# Mutational analysis of a nanobody against FlgC

An aspartate stands out on the bacterial flagellar basal body rod protein FlgC, its charge set beside nonpolar alanine, valine and leucine side chains. This largely helical surface was the target site for a designed nanobody.

Target sequence: MSEFNLFRLAGSGMDAQRIVLDVTAENIAGADAWTPRGVYRRRVAELSLDDRFGGLVQARVRESAEPVRWRYDPGNPRAERAGVHRGFVALSPVDTVAEMVALLNAERNYEADAAVLGVVKSGITHALDVERP

Starting nanobody: QVQLQESGGGLVQAGGSLRLSCAASGISLKYAVVAWYRQTPGKQRERIAIIANPSLIWYVDSVKGRFTISRDDAKNTMYLQMNSLIPEDTAVYYCNLIQNRGGRNQNFWGRGTQVTVSS

The two are predicted to dock like this:
Amino acid sequence: MSEFNLFRLAGSGMDAQRIVLDVTAENIAGADAWTPRGVYRRRVAELSLDDRFGGLVQARVRESAEPVRWRYDPGNPRAERAGVHRGFVALSPVDTVAEMVALLNAERNYEADAAVLGVVKSGITHALDVERP
Amino acid sequence: QVQLQESGGGLVQAGGSLRLSCAASGISLKYAVVAWYRQTPGKQRERIAIIANPSLIWYVDSVKGRFTISRDDAKNTMYLQMNSLIPEDTAVYYCNLIQNRGGRNQNFWGRGTQVTVSS
């Protein structure tokens, strides 16, 4: 395995973190949105190392299984009109404070991956002397 | 003032294990890139492991499967678990912390700890 594999790994890490940023931003934007079909469901970007490609970071996006939350608010026009949740309004399971922290973390992780890319890129430019400054 | 201090080095028999630690002060490891290097006399310093986050971890081929880099952000300490040691692993081991500030990488280095693997 060469230092070029670290270069590709860092690049894929940056791409994966951009997906995390996008998903987290979508969760924040959707947390209080009202739609004809109901409340926004949280999306999750799951990162993994995929060894099939010589060590690449991959992101998979899925909808979370977290259930909607219920608040008693019978005067609300969106309150359920029948059933076990009559008088309750469905709320998104998204915790926007947690999503904002996750957004900051993803930005910081992106910068760390970019720093790795920079270290490897400098080493490649000085390919004759990875052992000497 | 940033300081990195390695510990856990020493003499060990071939096939043995050591755990190196590097405690950081004056800088947070959180979101920093952490790495381990080693140097043998007469040779240039070699990068052997790097971690940027749990999804971005790399090892040089000569140590892959035997060494594990990790960190504990709460203790502001990074680690290198070294298993199945061989005499060729004999070197001074250095911890390295890389922080990007304003688009520029800043590198901080520990003083090194000697690891000696006997036959």

Every structure and binding effect was computed rather than measured. Numbering is sequential along each chain and follows no antibody scheme. Each trial mutated the best nanobody so far, called the parent, and was compared with it.

## Ser55Asn and Asn100Ser

The Ser55Asn/Asn100Ser variant was predicted to bind more strongly than the parent. In CDR2, Asn55 kept the contact with target Leu47 and reached target Val57. In CDR3, Ser100 lay against target Glu111, whereas the asparagine had grazed Ala115. Neither mutation could be credited separately, and both were carried forward.

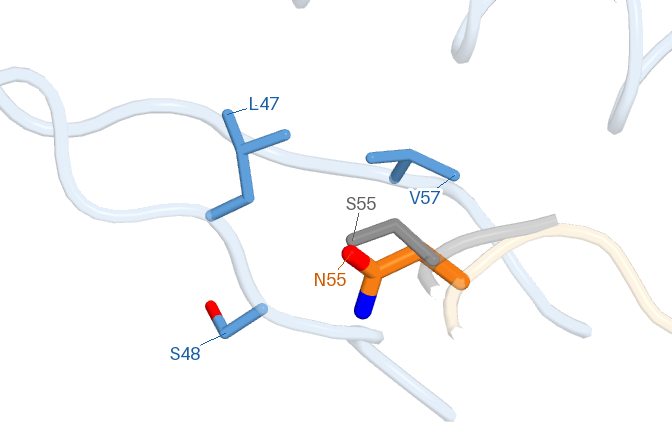
Ser55Asn is shown with the old side chain gray, the new one orange, and target Leu47, Ser48 and Val57 blue. These views use one predicted model apiece and draw its polar contacts as dashes; the text counts only contacts that most of the models share.

## Asn53Val and Leu56Lys

Asn53Val with Leu56Lys seemed to diminish predicted affinity greatly. In the parent's CDR2, Asn53 hydrogen-bonded to target Asp113, and Leu56 nestled among target Leu9, Ala10, Asp113 and Val116. The variant could not be placed reliably, perhaps because it removed a hydrogen-bond donor while bringing charge into a mostly nonpolar patch.

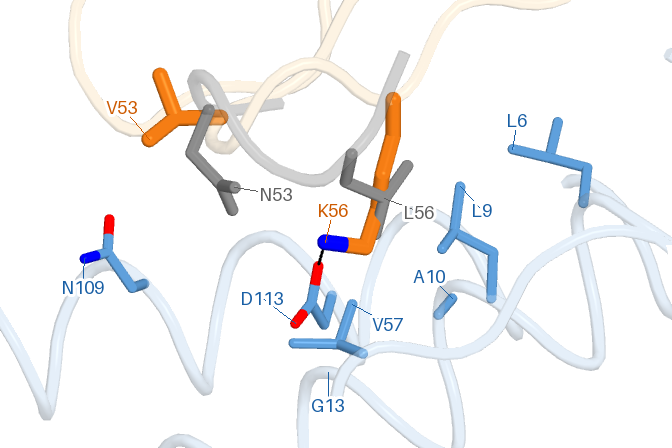
Asn53Val and Leu56Lys are shown with target Leu9, Ala10 and Asp113.

## Asn53Ser

After Asn53Ser, the modelled interface was plausibly more stable. Ser53 bonded to target Asp113 through its backbone as well as its side chain, and touched target Asn109. The shorter residue may have let CDR2 settle closer to the carboxylate. This variant became the parent.

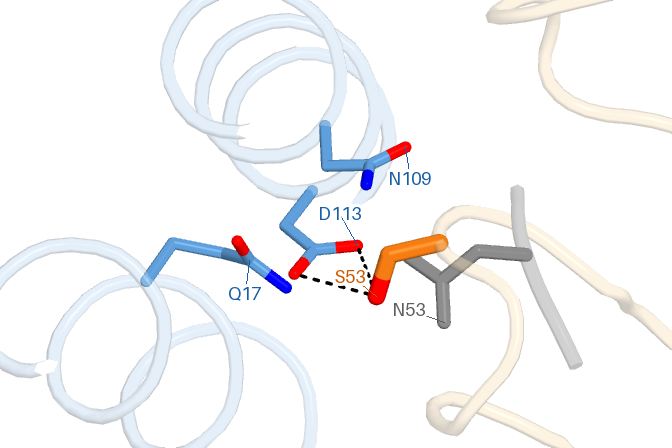
Asn53Ser is shown with target Gln17, Asn109 and Asp113.

## Ser53Thr

For Ser53Thr, the prediction was much worse binding. Threonine still touched target Asn109 but lost the hydrogen bonds to Asp113. Since the hydroxyl remained, the added methyl group probably disturbed the bonding geometry.

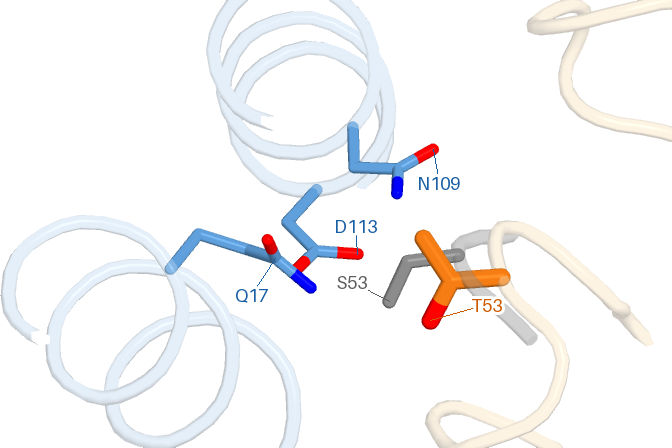
Ser53Thr is shown with target Gln17, Asn109 and Asp113.

## Ser100Trp

The Ser100Trp variant was computed to bind about as strongly as the parent, which was retained. Tryptophan rested on target Ala115, which serine had only brushed, so this CDR3 position apparently had room for bulk but gained little from it.

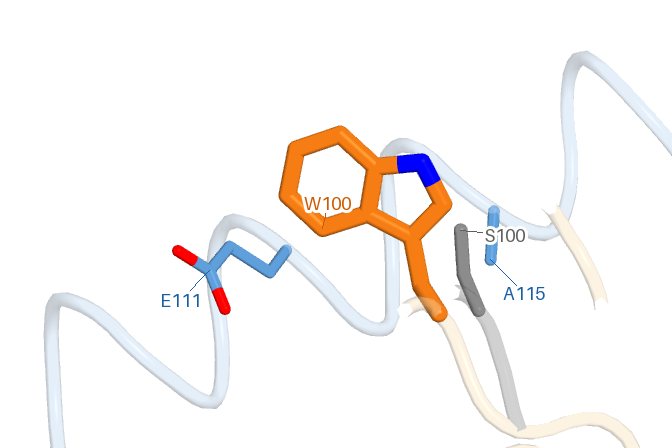
Ser100Trp is shown with target Glu111 and Ala115.

## Ala52Leu and Ser53Tyr

Ala52Leu with Ser53Tyr appeared to lower predicted affinity. In CDR2, Ala52 had fitted against target Ala112 and Asp113, whereas leucine made only glancing contacts. Tyr53 kept a hydrogen bond to target Asp113 and reached Gln17, but the backbone bond disappeared. The nanobody shifted and its Tyr31 lost target Asn105 and Asn109, suggesting that the larger pair crowded the interface.

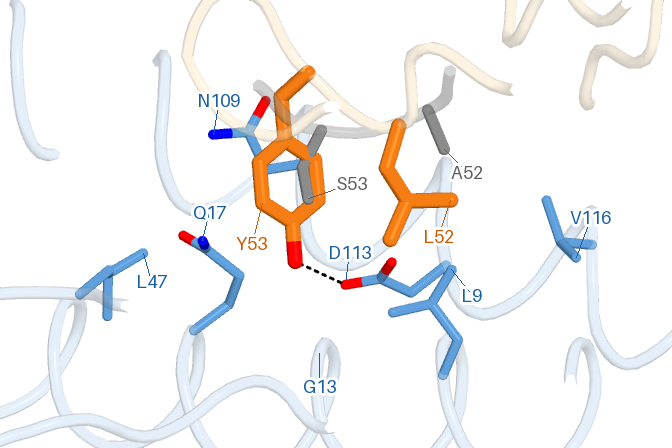
Ala52Leu and Ser53Tyr are shown with target Gln17, Asn109, Asp113 and Val116.

## Tyr31Arg

With Tyr31Arg, the modelled interface was plausibly as stable as before, and the parent stayed. This CDR1 position lost its hydrogen bond to target Asn105 and brought a positive charge near target Arg108. New contacts between framework Arg47 and target Val119 may have compensated.

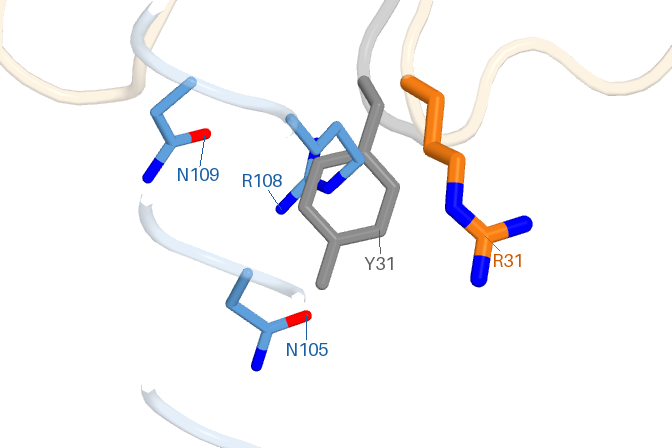
Tyr31Arg is shown with target Asn105, Arg108 and Asn109.

## Tyr31Phe and Asn105Ser

The nanobody carrying Tyr31Phe and Asn105Ser was expected to bind better, and became the parent. Phe31 kept the ring's packing against target Asn105, Arg108 and Asn109 without tyrosine's hydrogen bond. The nanobody's own residue 105, in CDR3, lost its bond to the backbone of target Ala115, while the backbone of nearby Gly102 gained one to target Glu111. A rearranged CDR3 may have helped, but the mutations' effects could not be separated.

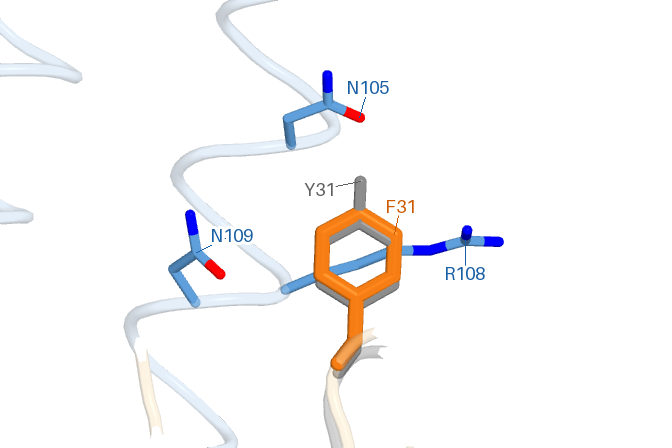
Tyr31Phe is shown with target Asn105, Arg108 and Asn109.

## Ala52Asp and Ser100Thr

The Ala52Asp/Ser100Thr variant was predicted to bind far less strongly than the parent, and gave no dependable structure. Ser100 had only skimmed the target, but Ala52 had sat against target Ala112 and Asp113. Repulsion between carboxylates was therefore a likely cause, though it was not isolated.

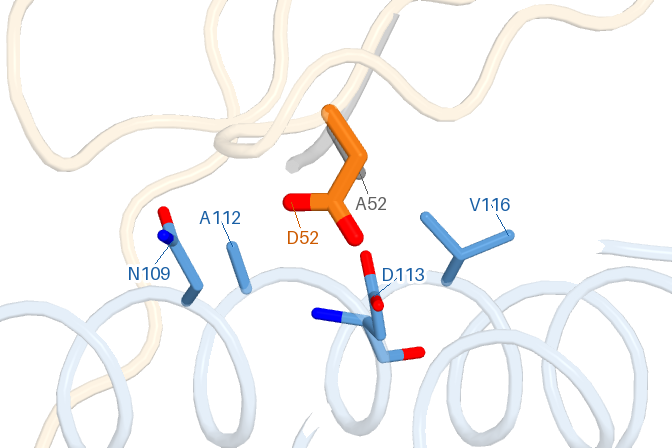
Ala52Asp is laid onto the parent's pose beside target Ala112, Asp113 and Val116.

## Ser53Thr and Ser100Asn

Ser53Thr with Ser100Asn seemed to reduce computed affinity sharply. Asn100 contacted target Ala115, but Thr53 again lacked the bonds to target Asp113, and neighbouring Ala52 lost its packing. The earlier threonine result pointed to position 53 as the main cause.

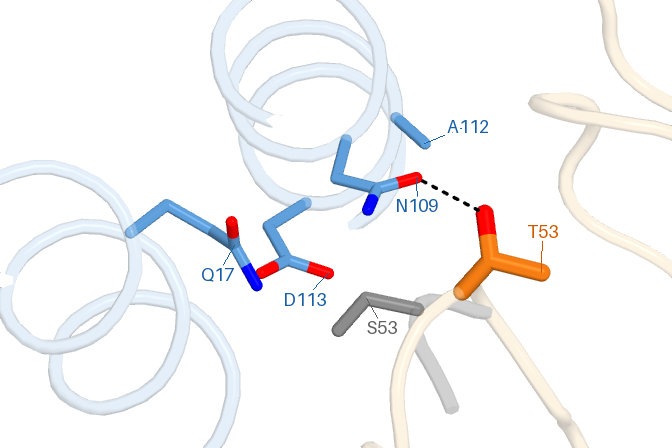
Ser53Thr is shown with target Asn109, Ala112 and Asp113.

## Ser53Thr in the Phe31/Ser105 parent

After Ser53Thr alone, the modelled interface was plausibly less stable. The hydrogen bonds to target Asp113 vanished again, as did its contact with nanobody Ala52. Threonine was thus unfavourable in this parent even with position 100 unchanged.

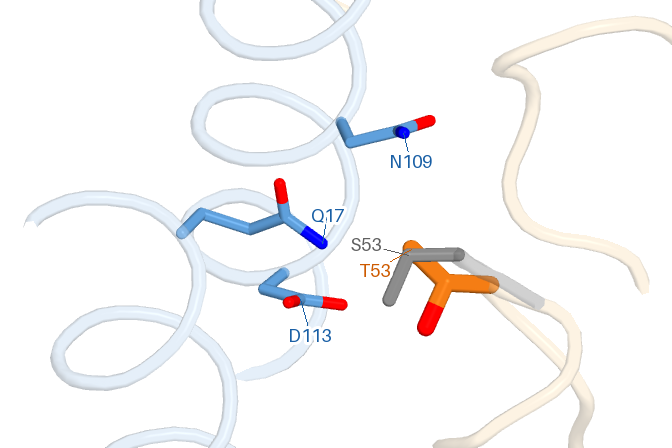
Ser53Thr is shown with target Gln17, Asn109 and Asp113.

## Leu56Ile and Ile98Tyr

For Leu56Ile with Ile98Tyr, the prediction was worse binding. Ile56 kept target Leu9 and Asp113 but exchanged Ala10 and Val57 for Gly13. In CDR3, Tyr98 pressed on target Ala115 and Val119, previously only grazed. Nanobody Val33, Arg47 and Ala52 each lost packing with a target residue, so the altered shapes may have unsettled the fit despite gains elsewhere.

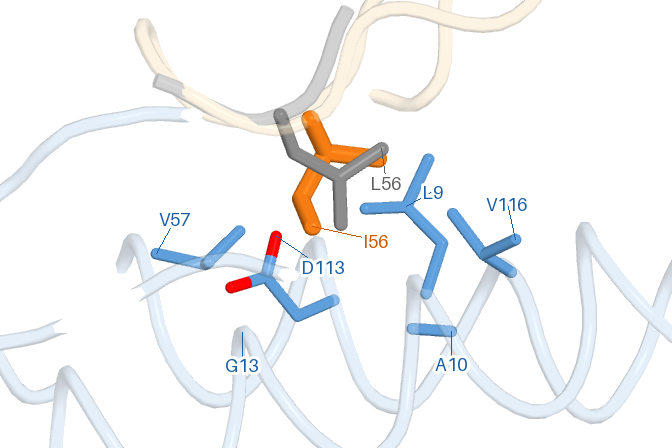
Leu56Ile is shown with target Leu9, Ala10, Gly13 and Val57.

## Phe31Asn

The Phe31Asn variant was computed to bind about as strongly as the parent and was not adopted. Asn31 hydrogen-bonded to target Asn105 and Asn109 while still touching Arg108. These polar interactions apparently made up for the missing ring.

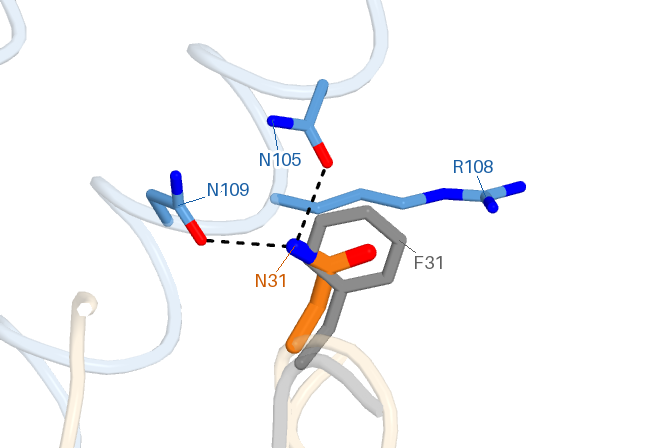
Phe31Asn is shown with target Asn105, Arg108 and Asn109.

## Val33Asn

Val33Asn appeared to weaken predicted affinity severely, and no trustworthy binding orientation emerged. In CDR1, Val33 had covered target Ala112 and Val116. An amide there would presumably have had to shed water against side chains that offered no hydrogen bonds in return.

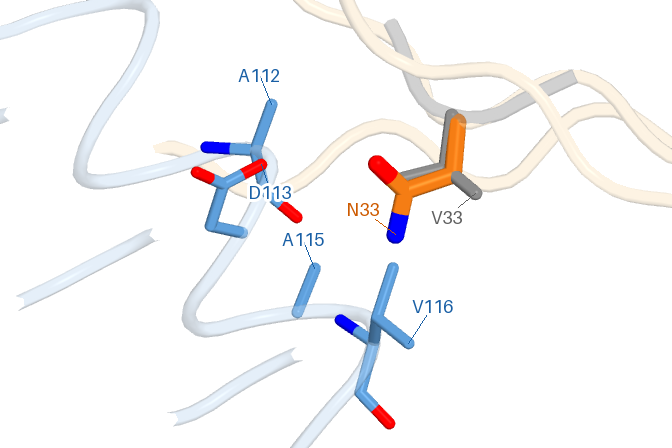
Val33Asn is laid onto the parent's pose beside target Ala112 and Val116.

## Ile50Glu and Gly102Lys

After Ile50Glu and Gly102Lys, the modelled interface was plausibly far less stable, and its geometry was uncertain. Ile50 in CDR2 had lightly touched target Leu6 and Val116, and the Gly102 backbone had bonded to target Glu111. Charge near the nonpolar surface, loss of glycine's flexibility, or both could have been responsible.

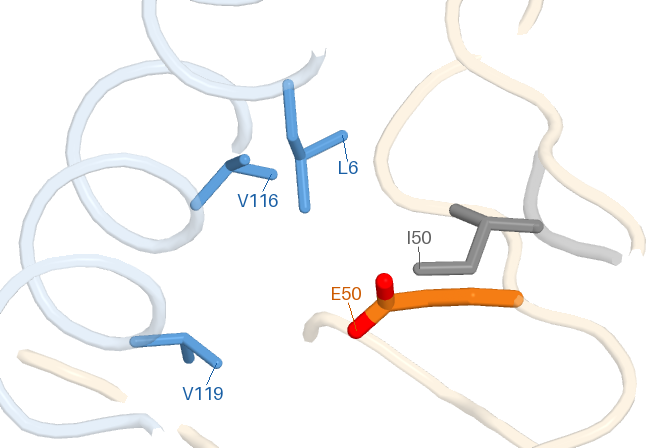
Ile50Glu is shown with target Leu6, Val116 and Val119.

## Leu56Met and Ile57Val

The Leu56Met/Ile57Val nanobody was expected to bind much worse, and could not be positioned with confidence. Leu56 had fitted among target Leu9, Ala10, Val57 and Asp113, while adjacent Ile57 had brushed target Leu9 and Leu49. Leucine's shape may have mattered, but the contacts did not explain so large an effect from conservative mutations.

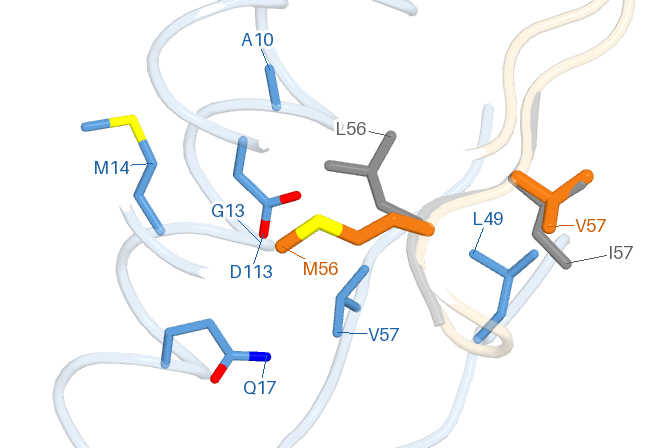
Leu56Met and Ile57Val are laid onto the parent's pose beside target Ala10, Leu49, Val57 and Asp113.

## The combined mutations

The best design came from the eighth trial and carried Tyr31Phe, Asn53Ser, Ser55Asn, Asn100Ser and Asn105Ser. It was predicted to bind far better than the starting nanobody, with a confidently modelled interface.

Final sequence: QVQLQESGGGLVQAGGSLRLSCAASGISLKFAVVAWYRQTPGKQRERIAIIASPNLIWYVDSVKGRFTISRDDAKNTMYLQMNSLIPEDTAVYYCNLIQSRGGRSQNFWGRGTQVTVSS

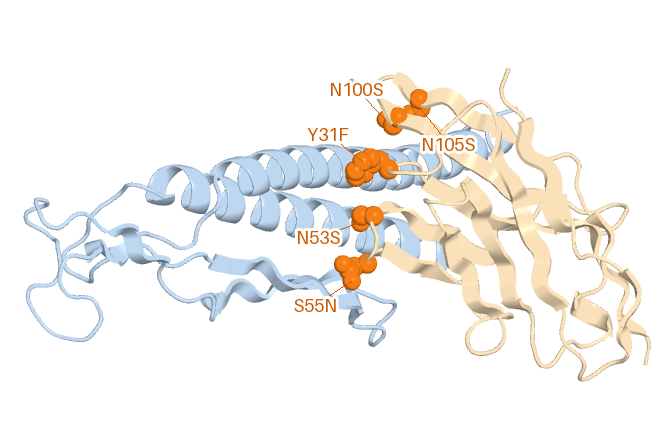
The final complex is shown with FlgC pale blue, the nanobody pale orange, and side chains that differ from the start as orange spheres.

The predictions favoured small binder residues at target Asp113: alanine at 52 for packing, and serine at 53 for side-chain and backbone hydrogen bonds. Around them, hydrophobic Val33 covered target Ala112 and Val116, Leu56 met target Leu9, Ala10 and Val57, and Trp58 lay on target Ser2, Leu6 and Leu9. Binder Arg47 formed a salt bridge with target Glu3, although neither it nor Trp58 was varied. Further hydrogen bonds joined binder Asn55 to the backbone of target Leu47, and the binder's Gly102 backbone to target Glu111. Binder position 31 accepted aromatic or polar side chains, and position 100 small or large ones.

The predictions argued most directly against threonine at binder position 53 and asparagine at 33. On the weaker evidence of paired mutations, they also disfavoured bulk at 52 and 53, charge at 50, 52, 56 or 102, and even conservative replacements of Leu56.